Ribonuclease P protein component 2, here from an unclassified Bathyarchaeota archaeon and possibly only one domain of it, offers a binder two kinds of surface side by side. One is greasy and shallow: Ala74, Leu76 and Ala77 on a helix, with Val80 and Pro86 to Ala88 in nearby loops and strand. The other is strongly positive, with Arg70 and Arg73 on the helix and Arg90 and Arg93 on an edge that also presents Ile91 and Gln92. A binder has to cover the first without leaving the second's charges unanswered.

The target's sequence: MPVRGIRRRYLLFNVSTESTPPEKAIWETLRDSILTLYGSKGLSLIDPNLIEYNVETRNGIVRCTHDTERFLRASLASIVNISCTPAAVRIQRTSGTIKALRKKAGIEKPKKEARS

The binder is a small three-helix protein. Each design below changes the best design so far, and its mutations are carried forward only if it is predicted to bind better. Every structure and every verdict on binding here is calculated, not measured.

The starting binder: DEEEEELLLEMAEDVYELAKEVFPPEEAEAFYKILKKFMREPSEDGSKALQNFIPKMQTLLKKRGLR

This is the structural model for those sequences.
């Protein structure tokens, strides 16, 4: 029986560096790492999406297809500079949903909906 | 914390497996040790040391047609 649908994985990461790289630099560095290691086919299969990034904490969430997580991990691990400044990307948590990811990390509690 | 350390080791191992495909064993192991140290504490010296490995590894992987 054919299986349909693309399952996703979400990786919470931190950028360890002495600078404050903006979101665009993070994305371009990651995309370029994937292209270098795996080419345009790899980029398409991984289908990375930078869901969010906080420039002050340098924490972010990146999404990939579920069966390409290890390729995204290798791409992140091979980053050694961002904008010519030494930087490492470290995965802190992984999950199948953003909600579960935030719960595992304990970095942000969901806020209640606006009161009625 | 222990989960973050475990994930760091898994990330480094993912790269180490790639390195072993294209580097001699001793070179791959040296790279792996330097990478782990860099991921824990990035530095200019560490970045320079890794510049001897990562671009070479990327080029060799590309030549193998794994993309």
């Amino acid at each position: 029986m054919p299986v349909r649908g693309i399952r996703r994985r979400y990786l919470l990461f931190n950028v360890s560096t002495e600078s404050t790289p903006p979101e665009k630099a993070i994305w371009e560095t990651l995309r370029d790492s994937i292209l270098t290691l795996y080419g345009s086919k790899g980029l398409s299969l991984i289908d990375p999406n930078l869901i969010e990034y906080n420039v002050e904490t340098r924490n972010g969430i990146v999404r990939c297809t579920h069966d390409t997580e290890r390729f995204l991990r290798a791409s992140l691990a091979s980053i050694v500079n961002i904008s010519c400044t030494p930087a490492a990307v470290r995965i802190q948590r992984t999950s199948g949903t953003i909600k579960a990811l935030r719960k595992k990390a304990g970095i942000e509690k969901p806020k209640k909906e606006a009161r009625s | 914390d222990e989960e973050e350390e475990e994930l760091l080791l898994e990330m480094a191992e993912d790269v180490y497996e790639l390195a072993k495909e294209v580097f001699p064993p001793e070179e791959a192991e040296a790279f792996y040790k330097i990478l782990k140290k860099f991921m824990r504490e990035p530095s200019e010296d560490g970045s320079k040391a890794l510049q001897n490995f990562i671009p070479k590894m990327q080029t060799l992987l590309k030549k193998r047609g794994l993309r």

## Leu18Met/Leu35Val

The Leu18Met/Leu35Val mutation is predicted to compromise affinity for the target. Leu18, on helix 1, only grazes the target's Tyr38 and Ala74; Met18 packs against both and adds Leu37. On helix 2, residue 35 makes slight contact with Ala77 either way. Elsewhere, the binder's Ile54 lets go of Val80, but the contacts do not really explain the loss.

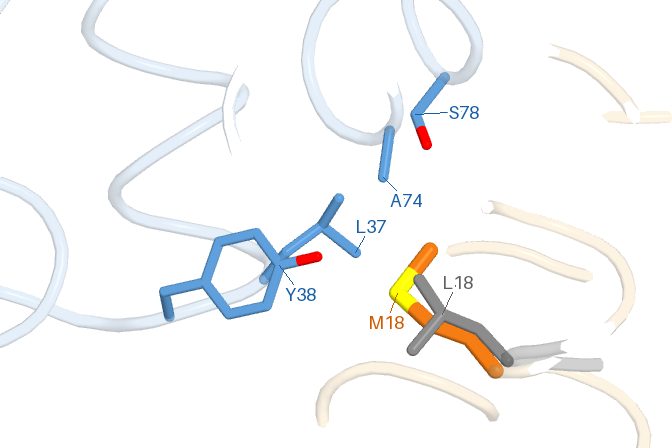
Leu18Met on the binder, old side chain gray and new one orange, with the target's Leu37, Tyr38, Ala74 and Ser78 in blue. The close-ups each come from a single predicted structure, whose polar contacts are dashed; the text goes by what most predictions agree on, which may be fewer bonds.

## Leu7Tyr/Met39Ile

If Leu7Tyr/Met39Ile were made, binding would probably be untouched. Tyr7, on helix 1, covers the same Ile91, Gln92 and Arg93 of the target as Leu7 does. Residue 39, on helix 2, keeps its backbone hydrogen bond to Arg90. The binder's Asp1 loses its salt bridge with Arg93, apparently at little cost. The best design so far stays as it was.

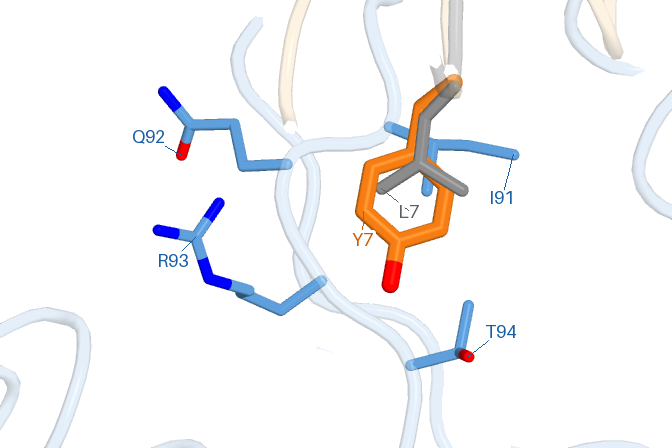
Leu7Tyr on the binder, with the target's Ile91, Gln92, Arg93 and Thr94.

## Asp14Tyr/Gln58Val

The Asp14Tyr/Gln58Val variant is predicted to bind as strongly, so neither mutation is carried forward. Asp14, on helix 1, pairs its charge with the target's Arg73. Tyr14 gives up that salt bridge but packs across Arg70, Arg73 and Ala74, and a broad aromatic ring may repay the lost charge. On helix 3, residue 58 rests on Thr36 before and after.

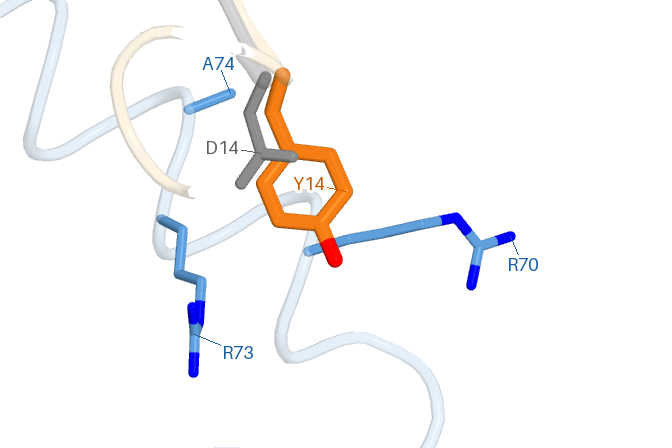
Asp14Tyr on the binder, with the target's Arg70, Arg73 and Ala74.

## Phe38Met/Arg40Lys

Checked in silico, Phe38Met/Arg40Lys looks like a severe binder downgrade. Phe38, on helix 2, packs on the target's Val80, Pro86, Ala87 and Ala88; Met38 keeps only the first two. Lys40 retains both the positive charge and the backbone hydrogen bond to Arg90. The lost contacts therefore point to position 38, though the pair is not separated here.

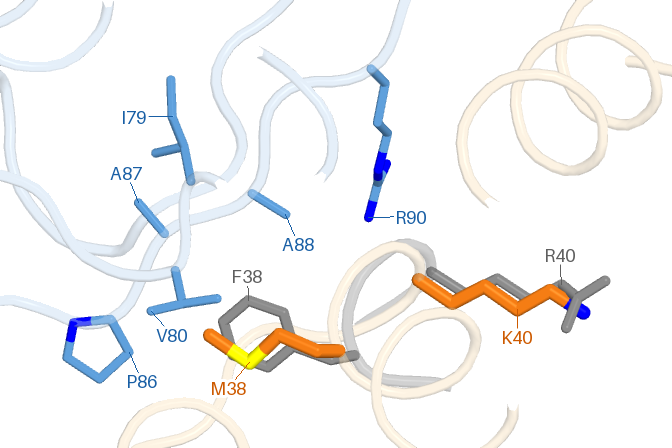
Phe38Met and Arg40Lys on the binder, with the target's Ile79, Val80, Pro86, Ala87, Ala88 and Arg90.

## Leu7Glu

A note on Leu7Glu: it is predicted to weaken affinity for the target. Leu7 packs on Ile91, Gln92 and Arg93, whereas Glu7 holds only Ile91. Salt bridges from the binder's Asp1 to Arg93 and Glu10 to Arg73 also vanish. A charged side chain is probably a poor partner for greasy Ile91, even with arginines nearby.

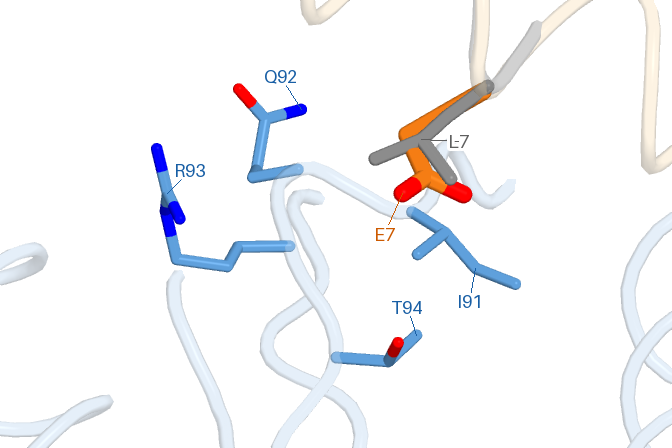
Leu7Glu on the binder, with the target's Ile91, Gln92, Arg93 and Thr94.

## Met39Ile/Pro42Ser

The Met39Ile/Pro42Ser mutation is predicted to compromise affinity badly. In the best design so far, Met39's backbone bonds to the target's Arg90, and Pro42, in the loop after helix 2, packs on Ser16 and Ala88. The model cannot place the variant reliably, so its contacts cannot be read. Met39Ile looked harmless alongside Leu7Tyr, which casts suspicion on the loss of Pro42 without proving it.

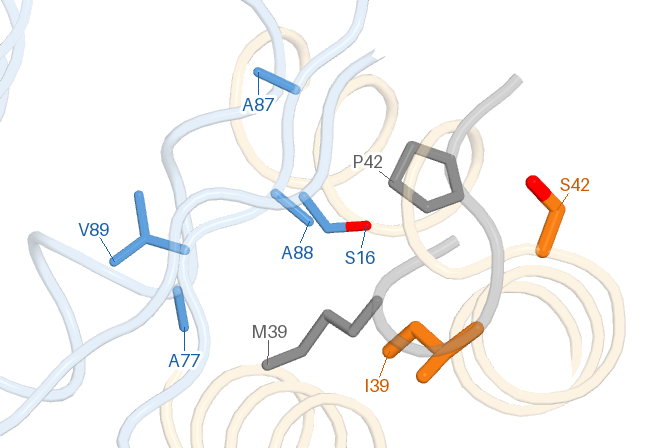
Pro42Ser and Met39Ile, the variant laid onto the earlier design's pose, with the target's Ser16, Ala77, Ala87, Ala88 and Val89.

## Leu18Phe/Phe38Leu

If Leu18Phe/Phe38Leu were made, binding would probably be compromised. The binder shifts on the target. Phe18 merely grazes Thr36, while Leu38 trades the Val80 and Pro86 to Ala88 surface for Ala77. The smaller Leu38 may fill its site less well, but the two mutations cannot be told apart here.

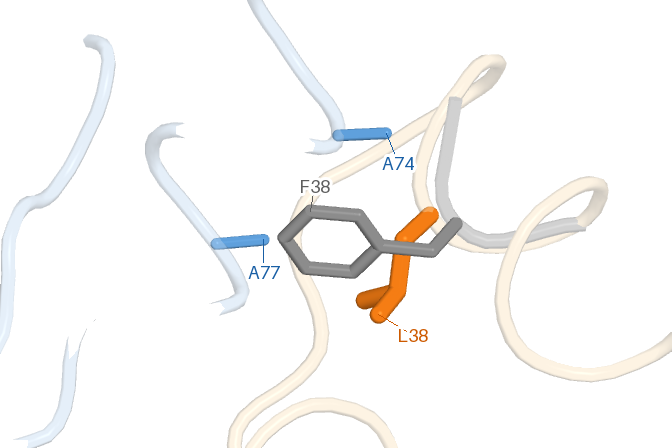
Phe38Leu, the old binder laid onto the new pose, with the target's Ala74 and Ala77.

## Glu4Asp/Glu10Ser

The Glu4Asp/Glu10Ser variant is predicted to bind less strongly. Both positions lie on helix 1. Asp4 still forms a salt bridge with the target's Arg93 but, being shorter, no longer packs on Gln92. Ser10 replaces a salt bridge to Arg73 with hydrogen bonds, and Asp1 loses its own salt bridge to Arg93. Weaker charge pairing is a plausible cause, with neither mutation singled out.

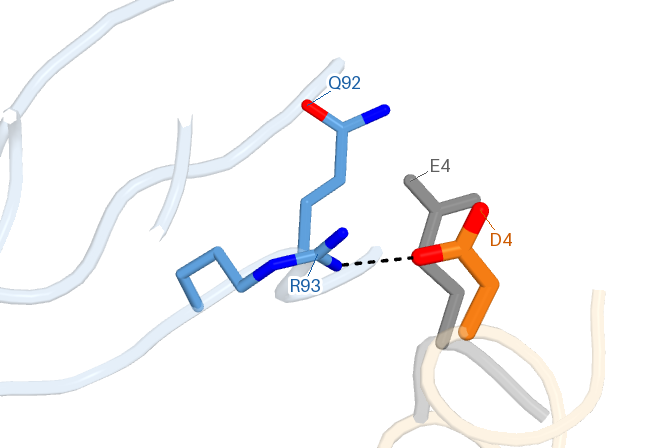
Glu4Asp on the binder, with the target's Gln92 and Arg93.

## Phe38Leu

Checked alone in silico, Phe38Leu looks like a binder downgrade. Leu38 loses all of Phe38's packing on the target and only brushes Arg90. Nearby, Pro42 leaves Ala88 and Ser47 drops its hydrogen bond to the backbone of Val80. New contacts, including a salt bridge from the binder's Glu3 to Lys104, do not appear to compensate. The smaller, non-aromatic side chain probably covers too little here.

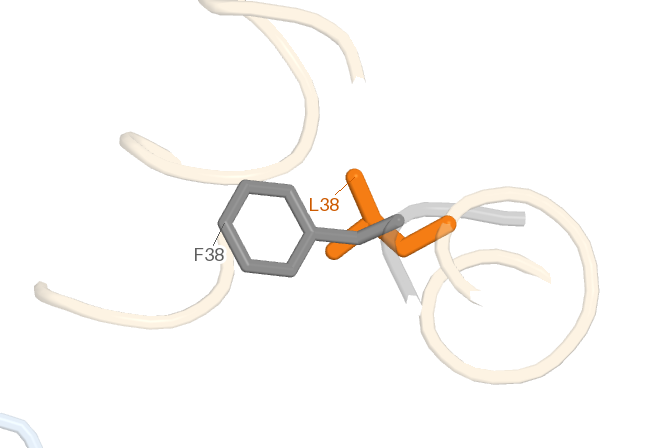
Phe38Leu, the old binder laid onto the new pose, with no target residue close enough to be drawn.

## Leu7His/Met11Glu

A note on Leu7His/Met11Glu: the pair is predicted to weaken affinity for the target. His7 leaves Arg93 but gains a hydrogen bond to the backbone of Gln92. One helical turn on, Met11 packs on Leu76, Ala77, Arg90 and Ile91; Glu11 keeps only Ile91 of these, while reaching Arg73. A charge is likely unwelcome beside Leu76 and Ala77, though the mutations were not tested apart.

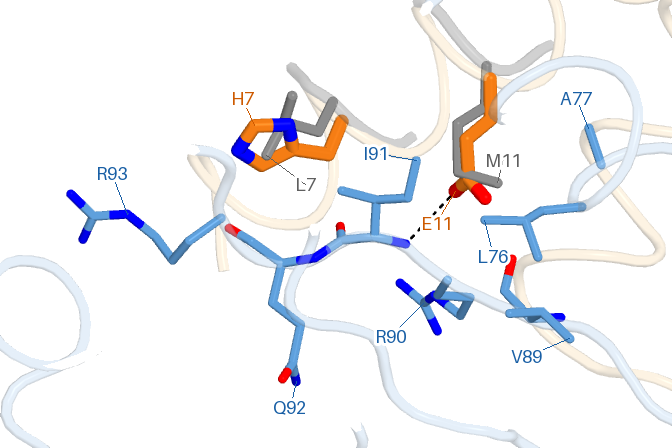
Met11Glu and Leu7His on the binder, with the target's Leu76, Ala77, Val89, Arg90, Ile91, Gln92 and Arg93.

## Val15Leu/Phe23Leu

The Val15Leu/Phe23Leu mutation is predicted to boost affinity for the target, and both changes are carried forward. Val15, on helix 1, packs on Ala74 and Ala77; the larger Leu15 also reaches Ser78. Residue 23, in a loop, has no steady contact with the target in either form. Leu18 now packs on Tyr38, Met39 on Ala77 and Leu61 on Leu37. The added contact suggests Leu15 helps, but Leu23's share is unknown.

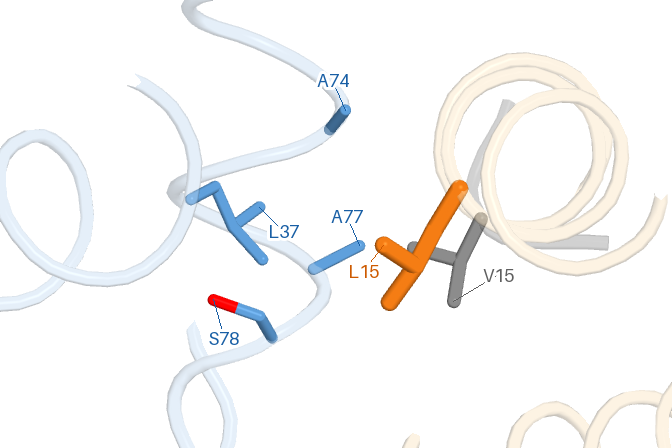
Val15Leu on the binder, with the target's Leu37, Ala74, Ala77 and Ser78.

## Met11Gln/Ser47Ala

If Met11Gln/Ser47Ala were made, binding would probably be compromised. Gln11 forms hydrogen bonds to the backbone of the target's Val89 and Ile91 but gives up packing on Leu76 and Arg90. On helix 3, Ala47 cannot make Ser47's side-chain hydrogen bond to the backbone of Val80, and it packs on Val80 instead of Pro86. Either change could contribute.

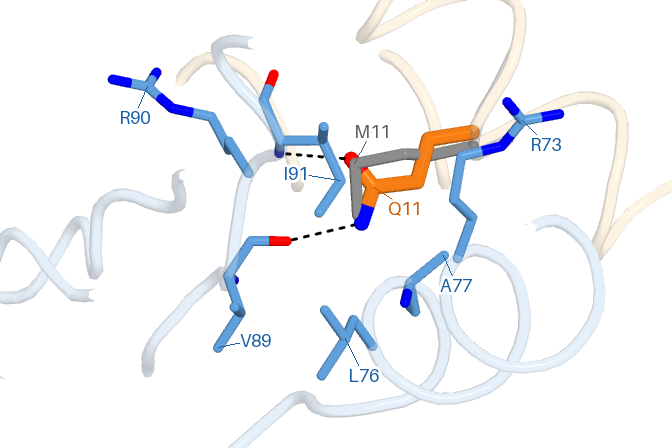
Met11Gln on the binder, with the target's Arg73, Leu76, Ala77, Val89, Arg90 and Ile91.

## Leu7Trp/Leu15Phe

The Leu7Trp/Leu15Phe variant is predicted to bind far less strongly. Trp7 keeps Leu7's contacts and adds a hydrogen bond to the backbone of Gln92, so the damage is not obvious there. Phe15 loses Ala74, while Met11 and Asp14 both come away from the target's Arg73. Two bulky rings may crowd helix 1, but the contacts cannot apportion blame.

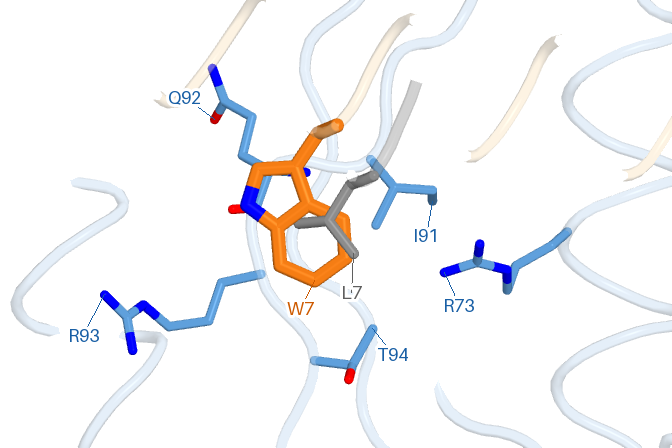
Leu7Trp on the binder, with the target's Arg73, Ile91, Gln92, Arg93 and Thr94.

## Met11Gln

Checked by itself in silico, Met11Gln still looks like a binder downgrade. Gln11 again bonds to the backbone of Val89 and Ile91 and again loses Leu76 and Arg90. The binder's Leu61 also leaves Leu37. The polar side chain's hydrogen bonds probably do not repay the greasy packing lost.

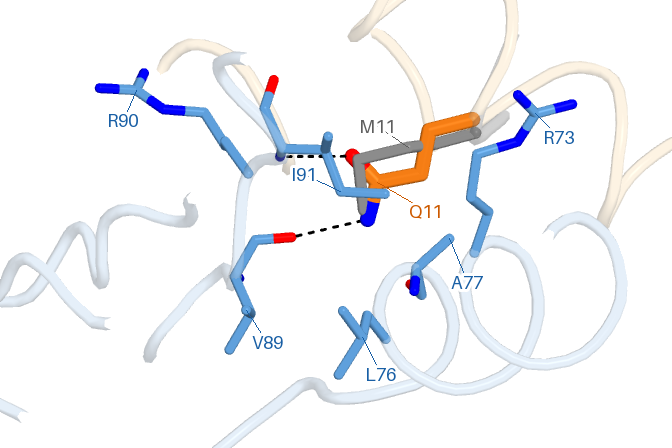
Met11Gln on the binder, with the target's Arg73, Leu76, Ala77, Val89, Arg90 and Ile91.

## Leu18Ala

A note on Leu18Ala: it is predicted to weaken affinity for the target. In the best design so far, Leu18 packs on the target's Leu37 and Tyr38; Ala18 just touches Tyr38. On helix 3, Ser47 leaves Pro86 and Ile54 leaves Ser78. Alanine is probably too small to cover this spot.

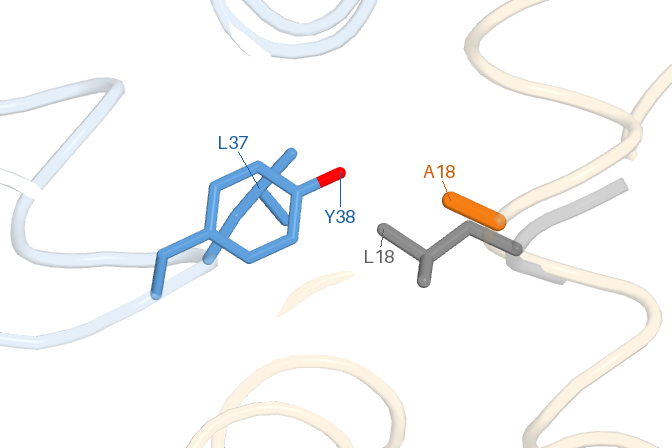
Leu18Ala on the binder, with the target's Leu37 and Tyr38.

## Arg67Gln

The Arg67Gln mutation is predicted to boost affinity for the target, and it is carried forward. Arg67, at the binder's C-terminal end, has only a glancing contact with Phe71. Gln67 packs on Leu37 and Tyr38, and its side chain hydrogen-bonds to the backbone of Thr36 and Leu37. These new contacts probably outweigh the loss of the neighbouring Leu66 from Tyr38.

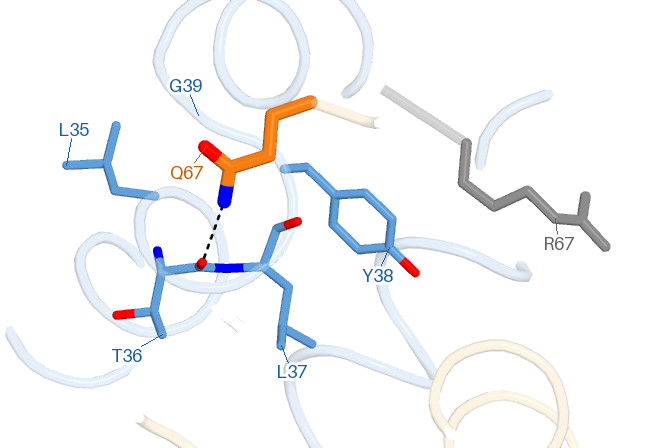
Arg67Gln, the old binder laid onto the new pose, with the target's Leu35, Thr36, Leu37, Tyr38 and Gly39.

## Glu44Phe

If Glu44Phe were made, binding would probably be untouched, so Glu44 stays. At the start of helix 3, Glu44 scarcely meets the target's Pro86, while Phe44 packs on it. Ser47, however, no longer packs on Val80, and the gain and loss may roughly cancel.

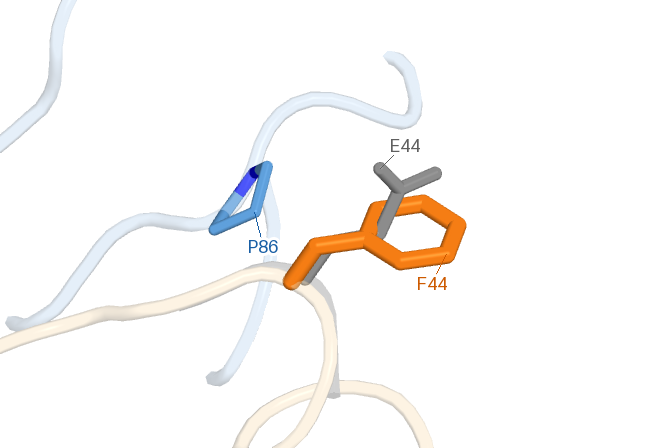
Glu44Phe on the binder, with the target's Pro86.

## Leu7Ile/Met39Glu

The Leu7Ile/Met39Glu variant is predicted to bind less strongly. Ile7 stays on Ile91 but loses Gln92. Glu39 exchanges Met39's packing on Ala77 for light touches on Ala77, Ala88 and Arg90, and Glu4 loses its salt bridge to Arg93. A charged residue probably suits Ala77 poorly, but the two effects remain tangled.

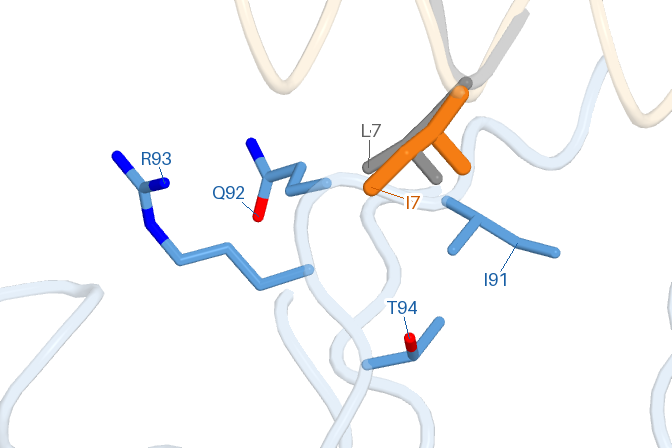
Leu7Ile on the binder, with the target's Ile91, Gln92, Arg93 and Thr94.

## Glu3Arg/Ser47Asp

Checked in silico, Glu3Arg/Ser47Asp looks like a binder downgrade. Glu3 forms a salt bridge with the target's Arg93; Arg3 still packs there, but like charges now meet. Asp47 loses both the hydrogen bond to the backbone of Val80 and the packing on Pro86. The binder shifts, and Phe38 leaves Ala87 and Ala88. Repulsion at Arg93 is a likely contributor, not a proven sole cause.

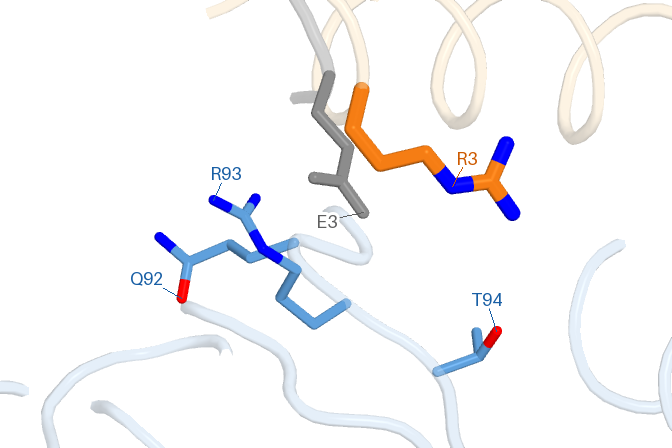
Glu3Arg on the binder, with the target's Gln92, Arg93 and Thr94.

## The best design overall

The best design overall is the one that combines Val15Leu, Phe23Leu and Arg67Gln, and it is predicted to bind far better than the starting binder.

Its sequence: DEEEEELLLEMAEDLYELAKEVLPPEEAEAFYKILKKFMREPSEDGSKALQNFIPKMQTLLKKRGLQ

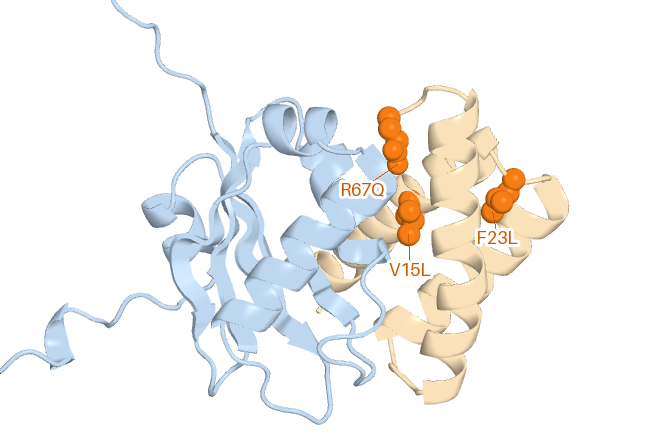
The whole final complex, target pale blue and binder pale orange, with the side chains that differ from the start shown as orange spheres.

## What this target wants from a binder

The predictions favor a greasy stripe along helix 1. Leu18 and Met11 have the clearest support, since trimming the first to alanine or making the second polar is predicted to cost affinity even alone. At position 7, leucine is the safe choice: glutamate alone is predicted to weaken binding, and tyrosine is tolerated in a pair. Leucine at 15 looks favorable, though it was only tested in company.

On helix 2, position 38 wants the full aromatic bulk of phenylalanine over Val80 and Pro86 to Ala88. Keeping Pro42 and Ser47 beside it seems prudent, though neither was tested alone.

Around the arginines, acidic residues at 1, 3, 4, 10 and 14 suit the charge, but not every salt bridge appears essential, as the Tyr14 pair shows. At position 67, a neutral side chain that can hydrogen-bond to the backbone of Thr36 and Leu37 is favored over arginine.

What the predictions advise against is charge or polarity facing Leu76 and Ala77, a shrunken side chain at 18 or 38, and, with less certainty because it was tried only in a pair, positive charge opposite Arg93. A new hydrogen bond is no guarantee of a gain if it costs good packing.